Substitutions in a nanobody against a thyroglobulin type-1 domain protein

The starting design is a 120-residue nanobody that sits with all three CDR loops against a largely loop-built surface of its target, a thyroglobulin type-1 domain-containing protein from Percomorphaceae. All structures and binding changes described here are computed predictions, not measurements.

Target sequence: LNTVSVLLTTSTCFHTRPKTPCEHHKERAQATGSQGYPVAGAYVPQCDADGLYIPLQCHTSTGYCWCVNKDGQERAGTRTPPGSQPKDCVKPGETVGFR

Starting nanobody: QVQLQESGGGLVQPGGSLRLSCAASGLKSVIYMMSWYRQAPGKERELVATTMDGGSFEQYADSVKGRFTISRDNAKNTVSLQMNSLKPEDTAVYYCNLLAFDRYSVEAYWGQGTQVTVSS

Predicted complex (target, then binder):
Amino acid sequence: LNTVSVLLTTSTCFHTRPKTPCEHHKERAQATGSQGYPVAGAYVPQCDADGLYIPLQCHTSTGYCWCVNKDGQERAGTRTPPGSQPKDCVKPGETVGFR
Amino acid sequence: QVQLQESGGGLVQPGGSLRLSCAASGLKSVIYMMSWYRQAPGKERELVATTMDGGSFEQYADSVKGRFTISRDNAKNTVSLQMNSLKPEDTAVYYCNLLAFDRYSVEAYWGQGTQVTVSS
Repeated sequence: LNTVSVLLTTSTCFHTRPKTPCEHHKERAQATGSQGYPVAGAYVPQCDADGLYIPLQCHTSTGYCWCVNKDGQERAGTRTPPGSQPKDCVKPGETVGFR
Repeated sequence: QVQLQESGGGLVQPGGSLRLSCAASGLKSVIYMMSWYRQAPGKERELVATTMDGGSFEQYADSVKGRFTISRDNAKNTVSLQMNSLKPEDTAVYYCNLLAFDRYSVEAYWGQGTQVTVSS
């Protein structure tokens, strides 16, 4: 009998599931420095509610963004500098935003 | 459906201050880029300030650096623009912009605009 299955079938509250690779990556990126704080300026992966990498990833301290595959690996040619419109990682060949 | 509601515009003397606010409702995506743009009469809309949800990134147009500060209140899904040391050339309609990203879609949203007038 799987305890997680029982909780999902008998409960209306939130449950923990095993961490995904994206969530482990995020946890490592948030690892504390010498004073128990995250390393300043570190890239912290963005994971969706299912724990999968969001196709657009941003370094939220610098403003660089890029597209990733499902394993979190950067797609060549997709990195955008701060202040530029990010790529539309869902619709290839388009940039996000409006003129 | 995402909606943006701007507030805080008005008439102010040179050297004065205003605080613009933009409240977002209906958000469903995980990453948000939040920006303020402005458009003066006869000019193109220009980026004023940008920030990202979940981090410390802030970027400003050169003309407003040191005078304007963008900030977020994620609990209320609100982005604000504190505008200090206002000058007549800051006169414009100010627009809130939100880019929302998730696994399946990318969407852009704009507010209706709020007028800022800097005059003696």

Residues are numbered sequentially along each chain, not by an antibody scheme. In CDR1, V30 and I31 rest on target I54, and I31 also reaches target Q46. CDR2 hydrogen-bonds to target T60 through the backbones of G54, S56 and F57, with the M52 and F57 side chains packed nearby. In CDR3, L99, F101 and V106 gather around target V96, while R103 forms salt bridges with target D48 and D50. Each mutant is made from, and compared with, the best design so far, called the template.

The combination of G55D, R103H and Y104H is expected to weaken binding greatly. In the template, R103 pairs with target D48 and D50 and lies against target L52 and P55, whereas G55 and Y104 only graze the surface. The mutant cannot be placed reliably on the target. Histidine is shorter than arginine and mostly uncharged, so lost salt bridges are a plausible cause, although the other substitutions may contribute.

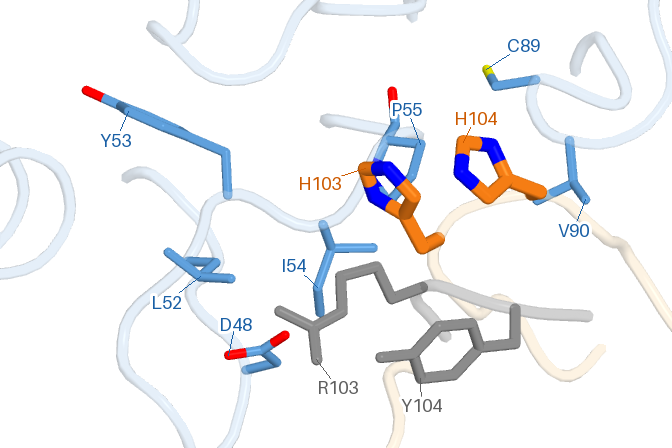
R103H and Y104H overlaid on the template's pose, with old side chains in gray, new ones in orange and target residues, including D48, L52, P55 and V90, in blue. Each close-up shows one of several predicted models, with close polar atoms joined by dashes; the discussion ignores those that don't recur across predictions.

When G54E, S56D and F101L are introduced, the predicted complex is far weaker, with no dependable binding orientation. Two acidic side chains enter the turn whose backbone binds target T60, and a smaller leucine replaces the ring that covers target L56, P86 and V96. Either disturbance could account for the loss.

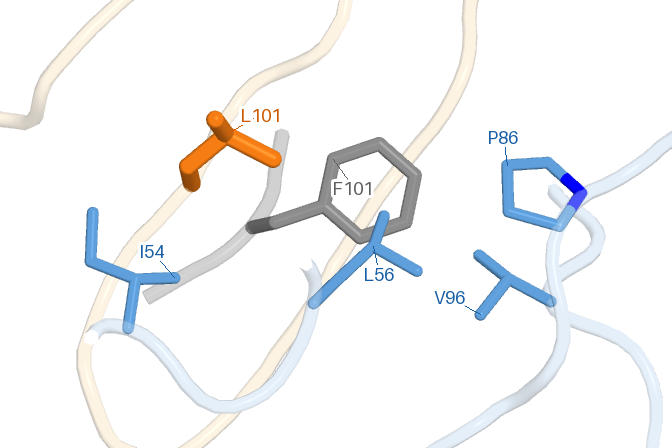
F101L beside target I54, L56, P86 and V96.

Binding is next computed for F57I, which hurts it severely. F57 bonds backbone to backbone with target T60 and spreads its ring over target S61, T62, G63 and P82. With isoleucine, no convincing complex emerges. A side chain branched close to the backbone probably cannot cover this stretch as a flat ring does.

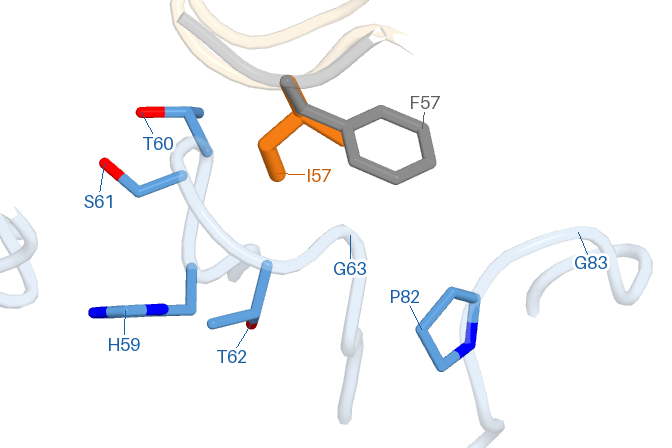
F57I overlaid on the template's pose, near target T60 to G63 and P82.

Q59F is expected to improve binding. The glutamine's hydrogen bond to the backbone of target G83 gives way to a ring lying on target P82 and G83. Proline and glycine offer good surfaces for an aromatic ring, which may explain the gain. Elsewhere, binder L47 reaches target G83 and binder L99 reaches target P86, while M52 leaves target G63 and V106 leaves target D88. This mutant becomes the template.

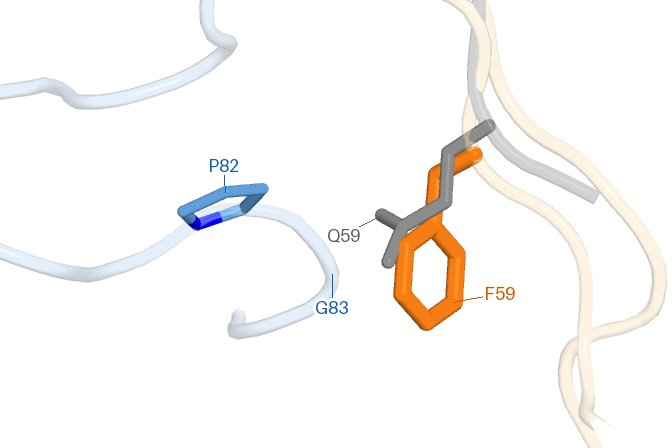
Q59F beside target P82 and G83.

With L99G, the modelled complex is much weaker. The leucine lies against target P86 and V96, and without it the nanobody's placement becomes uncertain. Glycine presumably leaves a gap there and may also loosen the base of CDR3.

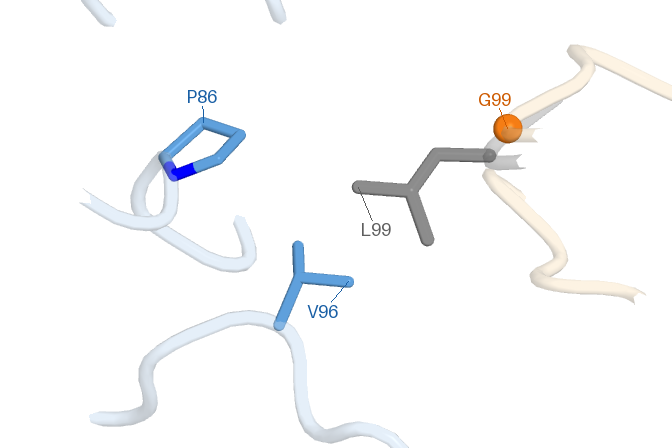
L99G overlaid on the template's pose, near target P86 and V96.

Evaluated together, G54L and Y104I hurt predicted binding. L54 finds a contact with target Q46 but lacks the glycine's backbone hydrogen bond to target T60. Binder position 104 only brushes target V90 with either side chain, so the exchange in CDR2 seems the likelier cause.

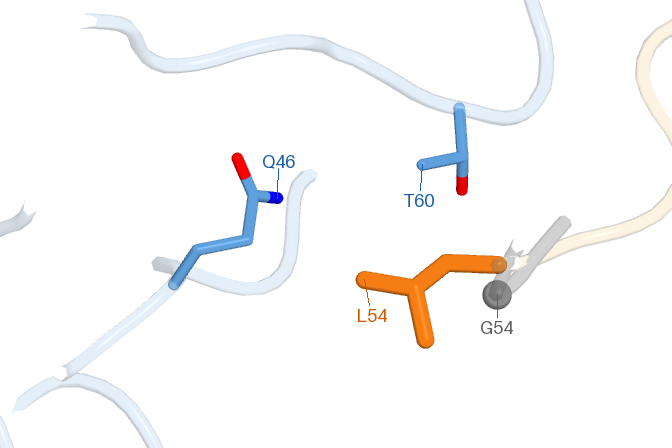
G54L beside target Q46 and T60.

The set I31L, L99H and F101I is expected to strengthen binding. L31 keeps the contact with target Q46 and extends to target C58. H99 stays on target P86 but leaves target V96, and I101 touches both target L56 and P86, where the template's phenylalanine engages only the former. Binder V30 also gains target Q46 and D48, and M52 recovers target G63. The benefit may come from a closer fit across the loops, and no one substitution can be credited. All three pass into the template.

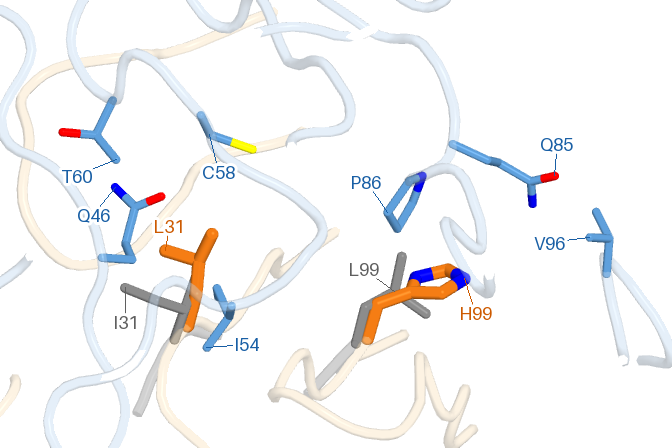
I31L and L99H among target Q46, C58, Q85, P86 and V96.

When M52I, D53G and F57L are introduced, the complex is predicted to be far weaker, and its geometry is unresolved. In the template, M52 fits against target C58, T60 and G63, beside the F57 ring, while D53 hardly meets target T60. Reshaping both packing residues and adding a flexible glycine may deprive CDR2 of its support.

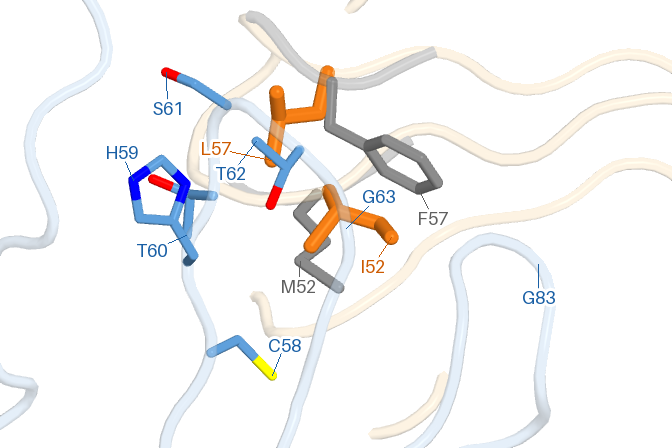
F57L and M52I overlaid on the template's pose, near target C58 to G63.

The calculation for G54D, S56N and S105A shows a large loss of binding and yields no trustworthy arrangement. G54 and S56 both hold target T60 through their backbones, whereas S105 has no lasting contact. The CDR2 pair is therefore the more likely cause, since side chains influence which conformations a backbone can adopt.

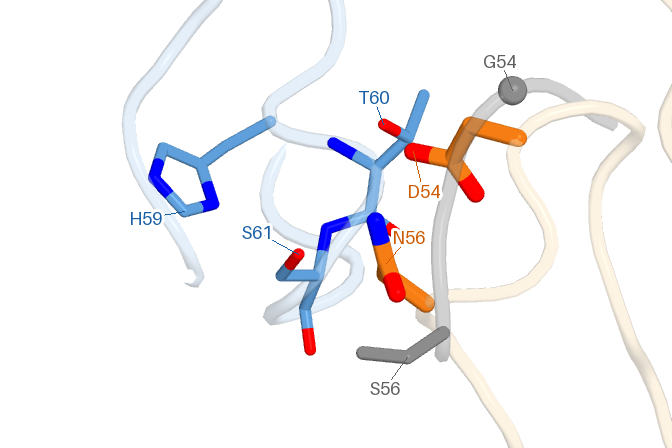
S56N and G54D overlaid on the template's pose, near target H59, T60 and S61.

V30H is expected to weaken binding sharply. The valine nestles among target Q46, D48 and I54, but the histidine makes no stable contact. The effect spreads, as L31 loses target C58, M52 loses target G63 and G54 loses its hydrogen bond to target T60. A compact nonpolar residue here appears to help seat both CDR1 and CDR2.

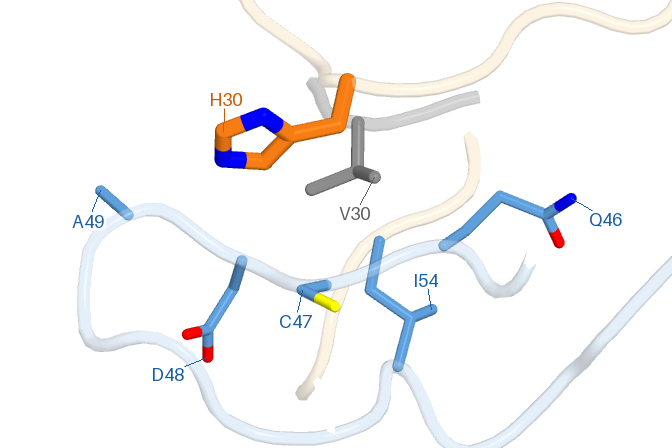
V30H beside target Q46, D48 and I54.

With G54F and S56A in place, the computed complex is weaker. Both positions give up their backbone hydrogen bonds to target T60 and merely skim the surface. Binder V30 also loses target Q46, and a contact gained between V106 and target D88 evidently does not compensate. The added ring seems to find little to rest on.

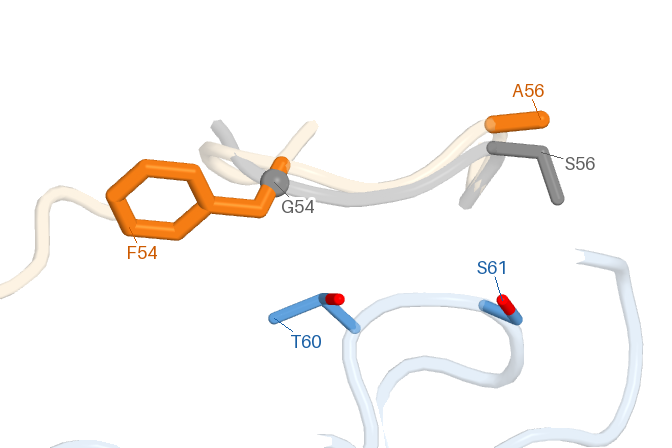
S56A and G54F beside target T60 and S61.

Binding is modelled for G54N with F59L, a pairing that hurts it badly. N54 no longer holds target T60, and L59 scarcely reaches target P82 and G83, which the phenylalanine covers. The backbone bond from S56 to target T60 also disappears, along with the contacts of V30 with target Q46 and M52 with target G63. CDR2 appears to loosen broadly, though the share of each substitution is unknown.

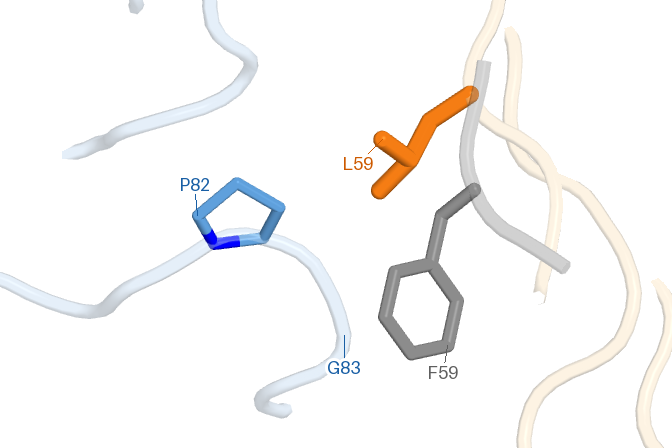
F59L beside target P82 and G83.

F57S is expected to reduce binding greatly, and the mutant has no well-defined position on the target. Serine could in principle keep the backbone bond to target T60, but it is too small to span target S61 to G63 and P82. Together with F57I, this suggests that the ring itself matters.

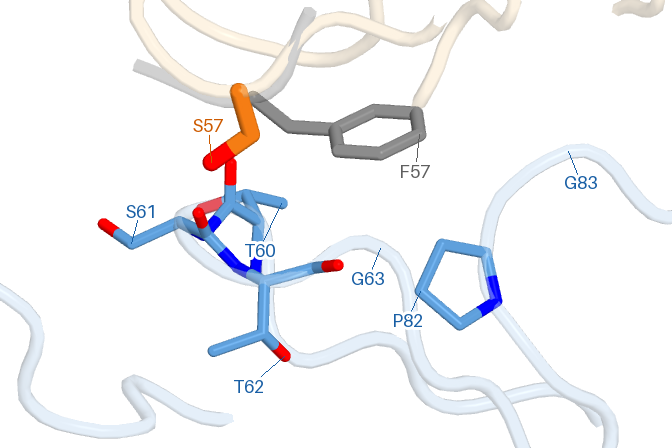
F57S overlaid on the template's pose, near target T60 to G63 and P82.

When L31G is introduced, the predicted complex is much weaker and cannot be assigned a reliable structure. The substitution removes the side chain that lies on target Q46 and C58. Lost packing and a more flexible CDR1 are both reasonable explanations.

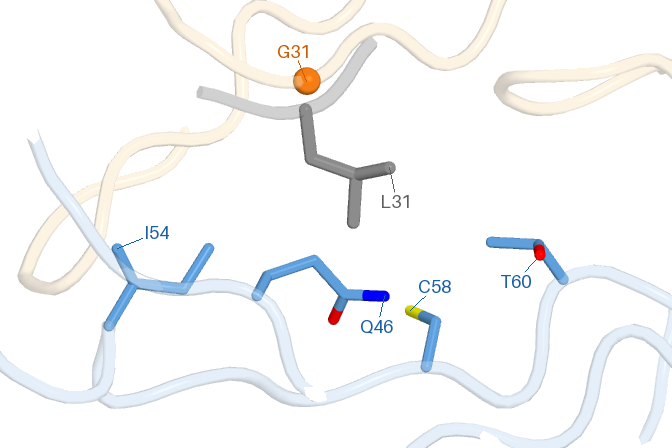
L31G overlaid on the template's pose, near target Q46, I54 and C58.

Assessed as a group, V30G, G54E and V106T severely hurt modelled binding, and the nanobody shifts on the target. G30 makes none of the valine's contacts, E54 only grazes target T60, and T106 trades packing on target P86 for glancing contact with target D88 and C89. Binder Y104 gains target P55, but L31 comes away from target Q46 and C58, and S56 loses its backbone bond to target T60. With every CDR altered, the loss cannot be traced to one site.

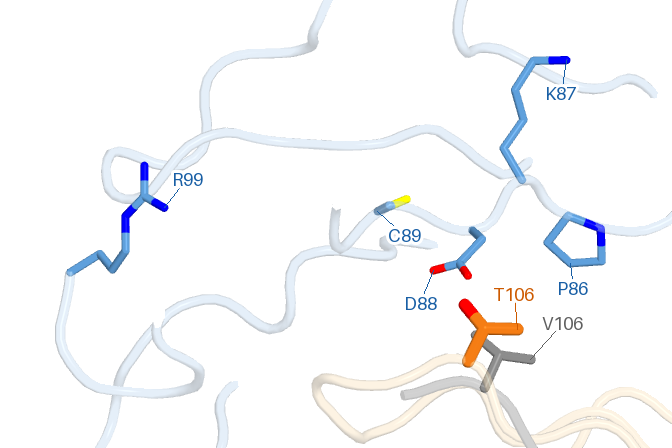
V106T beside target P86, K87, D88 and C89.

V30N is expected to weaken binding drastically, leaving no credible docked structure. Asparagine is close to valine in size, so bulk is unlikely to be the difficulty. Its polar amide probably makes a poor replacement for the methyl groups that fit among target Q46, D48 and I54.

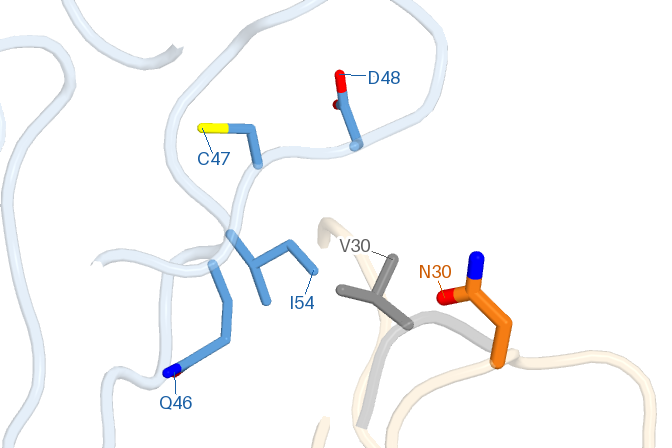
V30N beside target Q46, C47, D48 and I54.

Once V30L, M52I and S56Y are introduced, the computed complex is far weaker and its arrangement uncertain. Leucine lengthens the side chain facing target I54, isoleucine replaces a flexible methionine against target C58 and T60, and tyrosine adds bulk to the CDR2 turn. Positions 30 and 52 both stay hydrophobic, which hints that shape matters, but the tyrosine could equally be responsible.

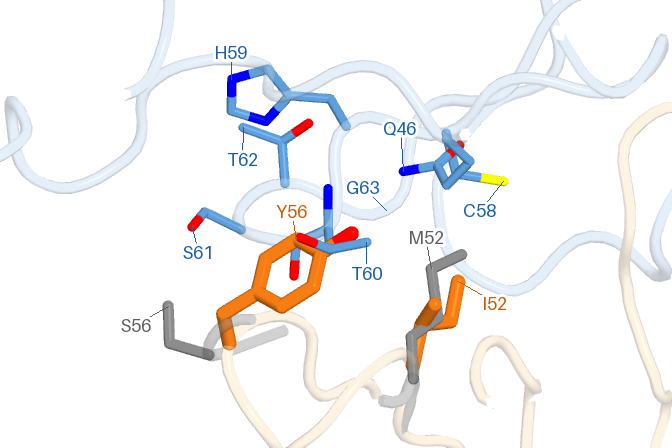
M52I and S56Y overlaid on the template's pose, near target C58 to G63.

Binding is calculated for F59Q with A108S, and the pair helps. The restored glutamine hydrogen-bonds to the backbone of target P82, whereas in the starting design its partner is target G83. Binder G55 gains a backbone hydrogen bond to target T60 and F57 extends onto target G83, although M52 leaves target G63. Position 108 makes no persistent contact as alanine or serine, so the contacts do not explain any part it plays. Since Q59F is favored in the earlier template, the preference at 59 may depend on the surrounding sequence, or S108 may act indirectly. Both substitutions enter the template.

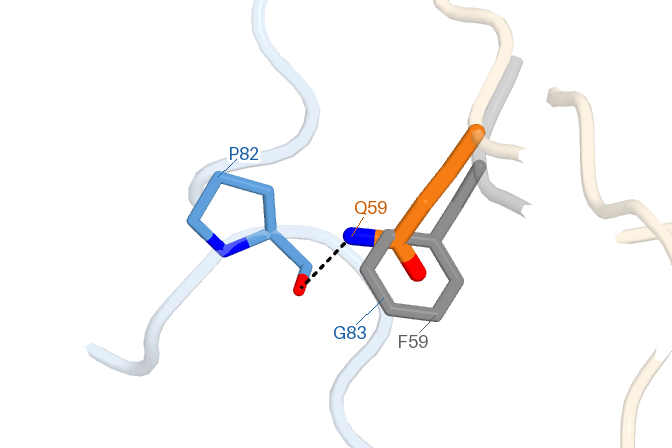
F59Q beside target P82 and G83.

V30G with D102T is expected to weaken binding greatly. Glycine gives up the valine's hold on target Q46, D48 and I54, while position 102 stays at the fringe of target I54 and P55. Hydrogen bonds from Y37 to target Q85, G55 to target T60 and S56 to target S61 are lost, although M52 regains target G63 and V106 regains target D88. The other results at position 30 point to V30G as the likelier cause.

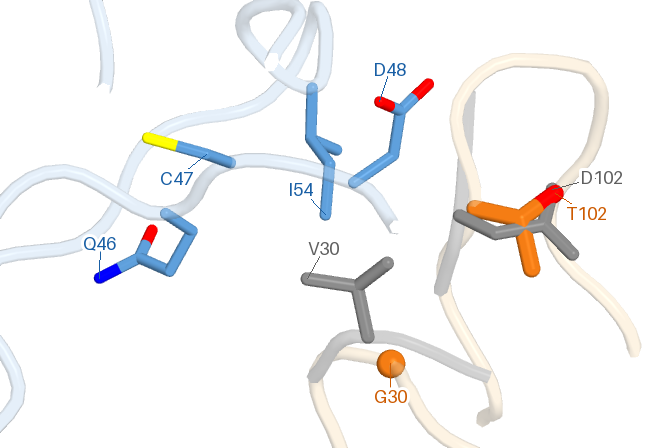
V30G and D102T with target Q46, C47, D48 and I54.

The best design overall carries I31L, L99H, F101I and A108S, with position 59 back at its original glutamine. It is predicted to bind far better than the starting design, and confidence in its modelled interface is moderate.

Final nanobody: QVQLQESGGGLVQPGGSLRLSCAASGLKSVLYMMSWYRQAPGKERELVATTMDGGSFEQYADSVKGRFTISRDNAKNTVSLQMNSLKPEDTAVYYCNLHAIDRYSVESYWGQGTQVTVSS

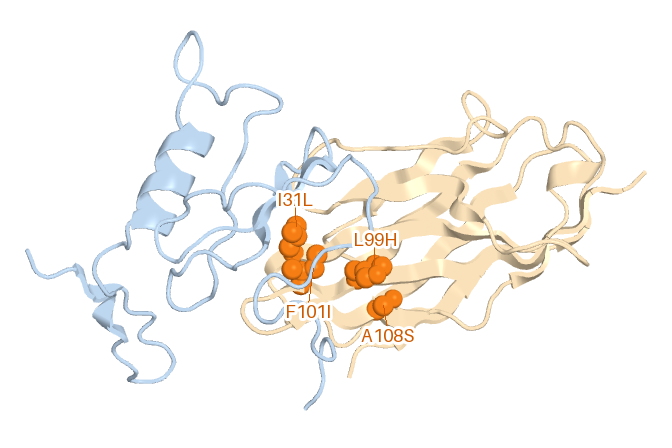
The whole final complex, with the target in pale blue, the nanobody in pale orange and side chains that differ from the start as orange spheres.

The predictions favor a binder that holds target T60 with the backbone of CDR2 residues 54 to 57 and surrounds those hydrogen bonds with well-fitted side chains. Position 57 calls for an aromatic ring over target S61 to G63 and P82. G54, S56 and the methionine at 52 are best retained, although their replacements appear only alongside other substitutions. Position 59 can meet target P82 and G83 with either a glutamine hydrogen bond or a phenylalanine ring. In CDR1, the preference is for compact, nonpolar valine at 30 and an aliphatic residue such as leucine at 31, against target Q46, I54 and C58.

In CDR3, the favored arrangement places H99, I101 and V106 around target P86, with H99 and framework Y37 hydrogen-bonding to target Q85. It also keeps the positive charge of R103 opposite target D48 and D50, though that residue is never varied alone. The predictions argue against glycine at the packing positions 30, 31 and 99, polar residues at 30, loss of the ring at 57, and added bulk or negative charge in the CDR2 turn.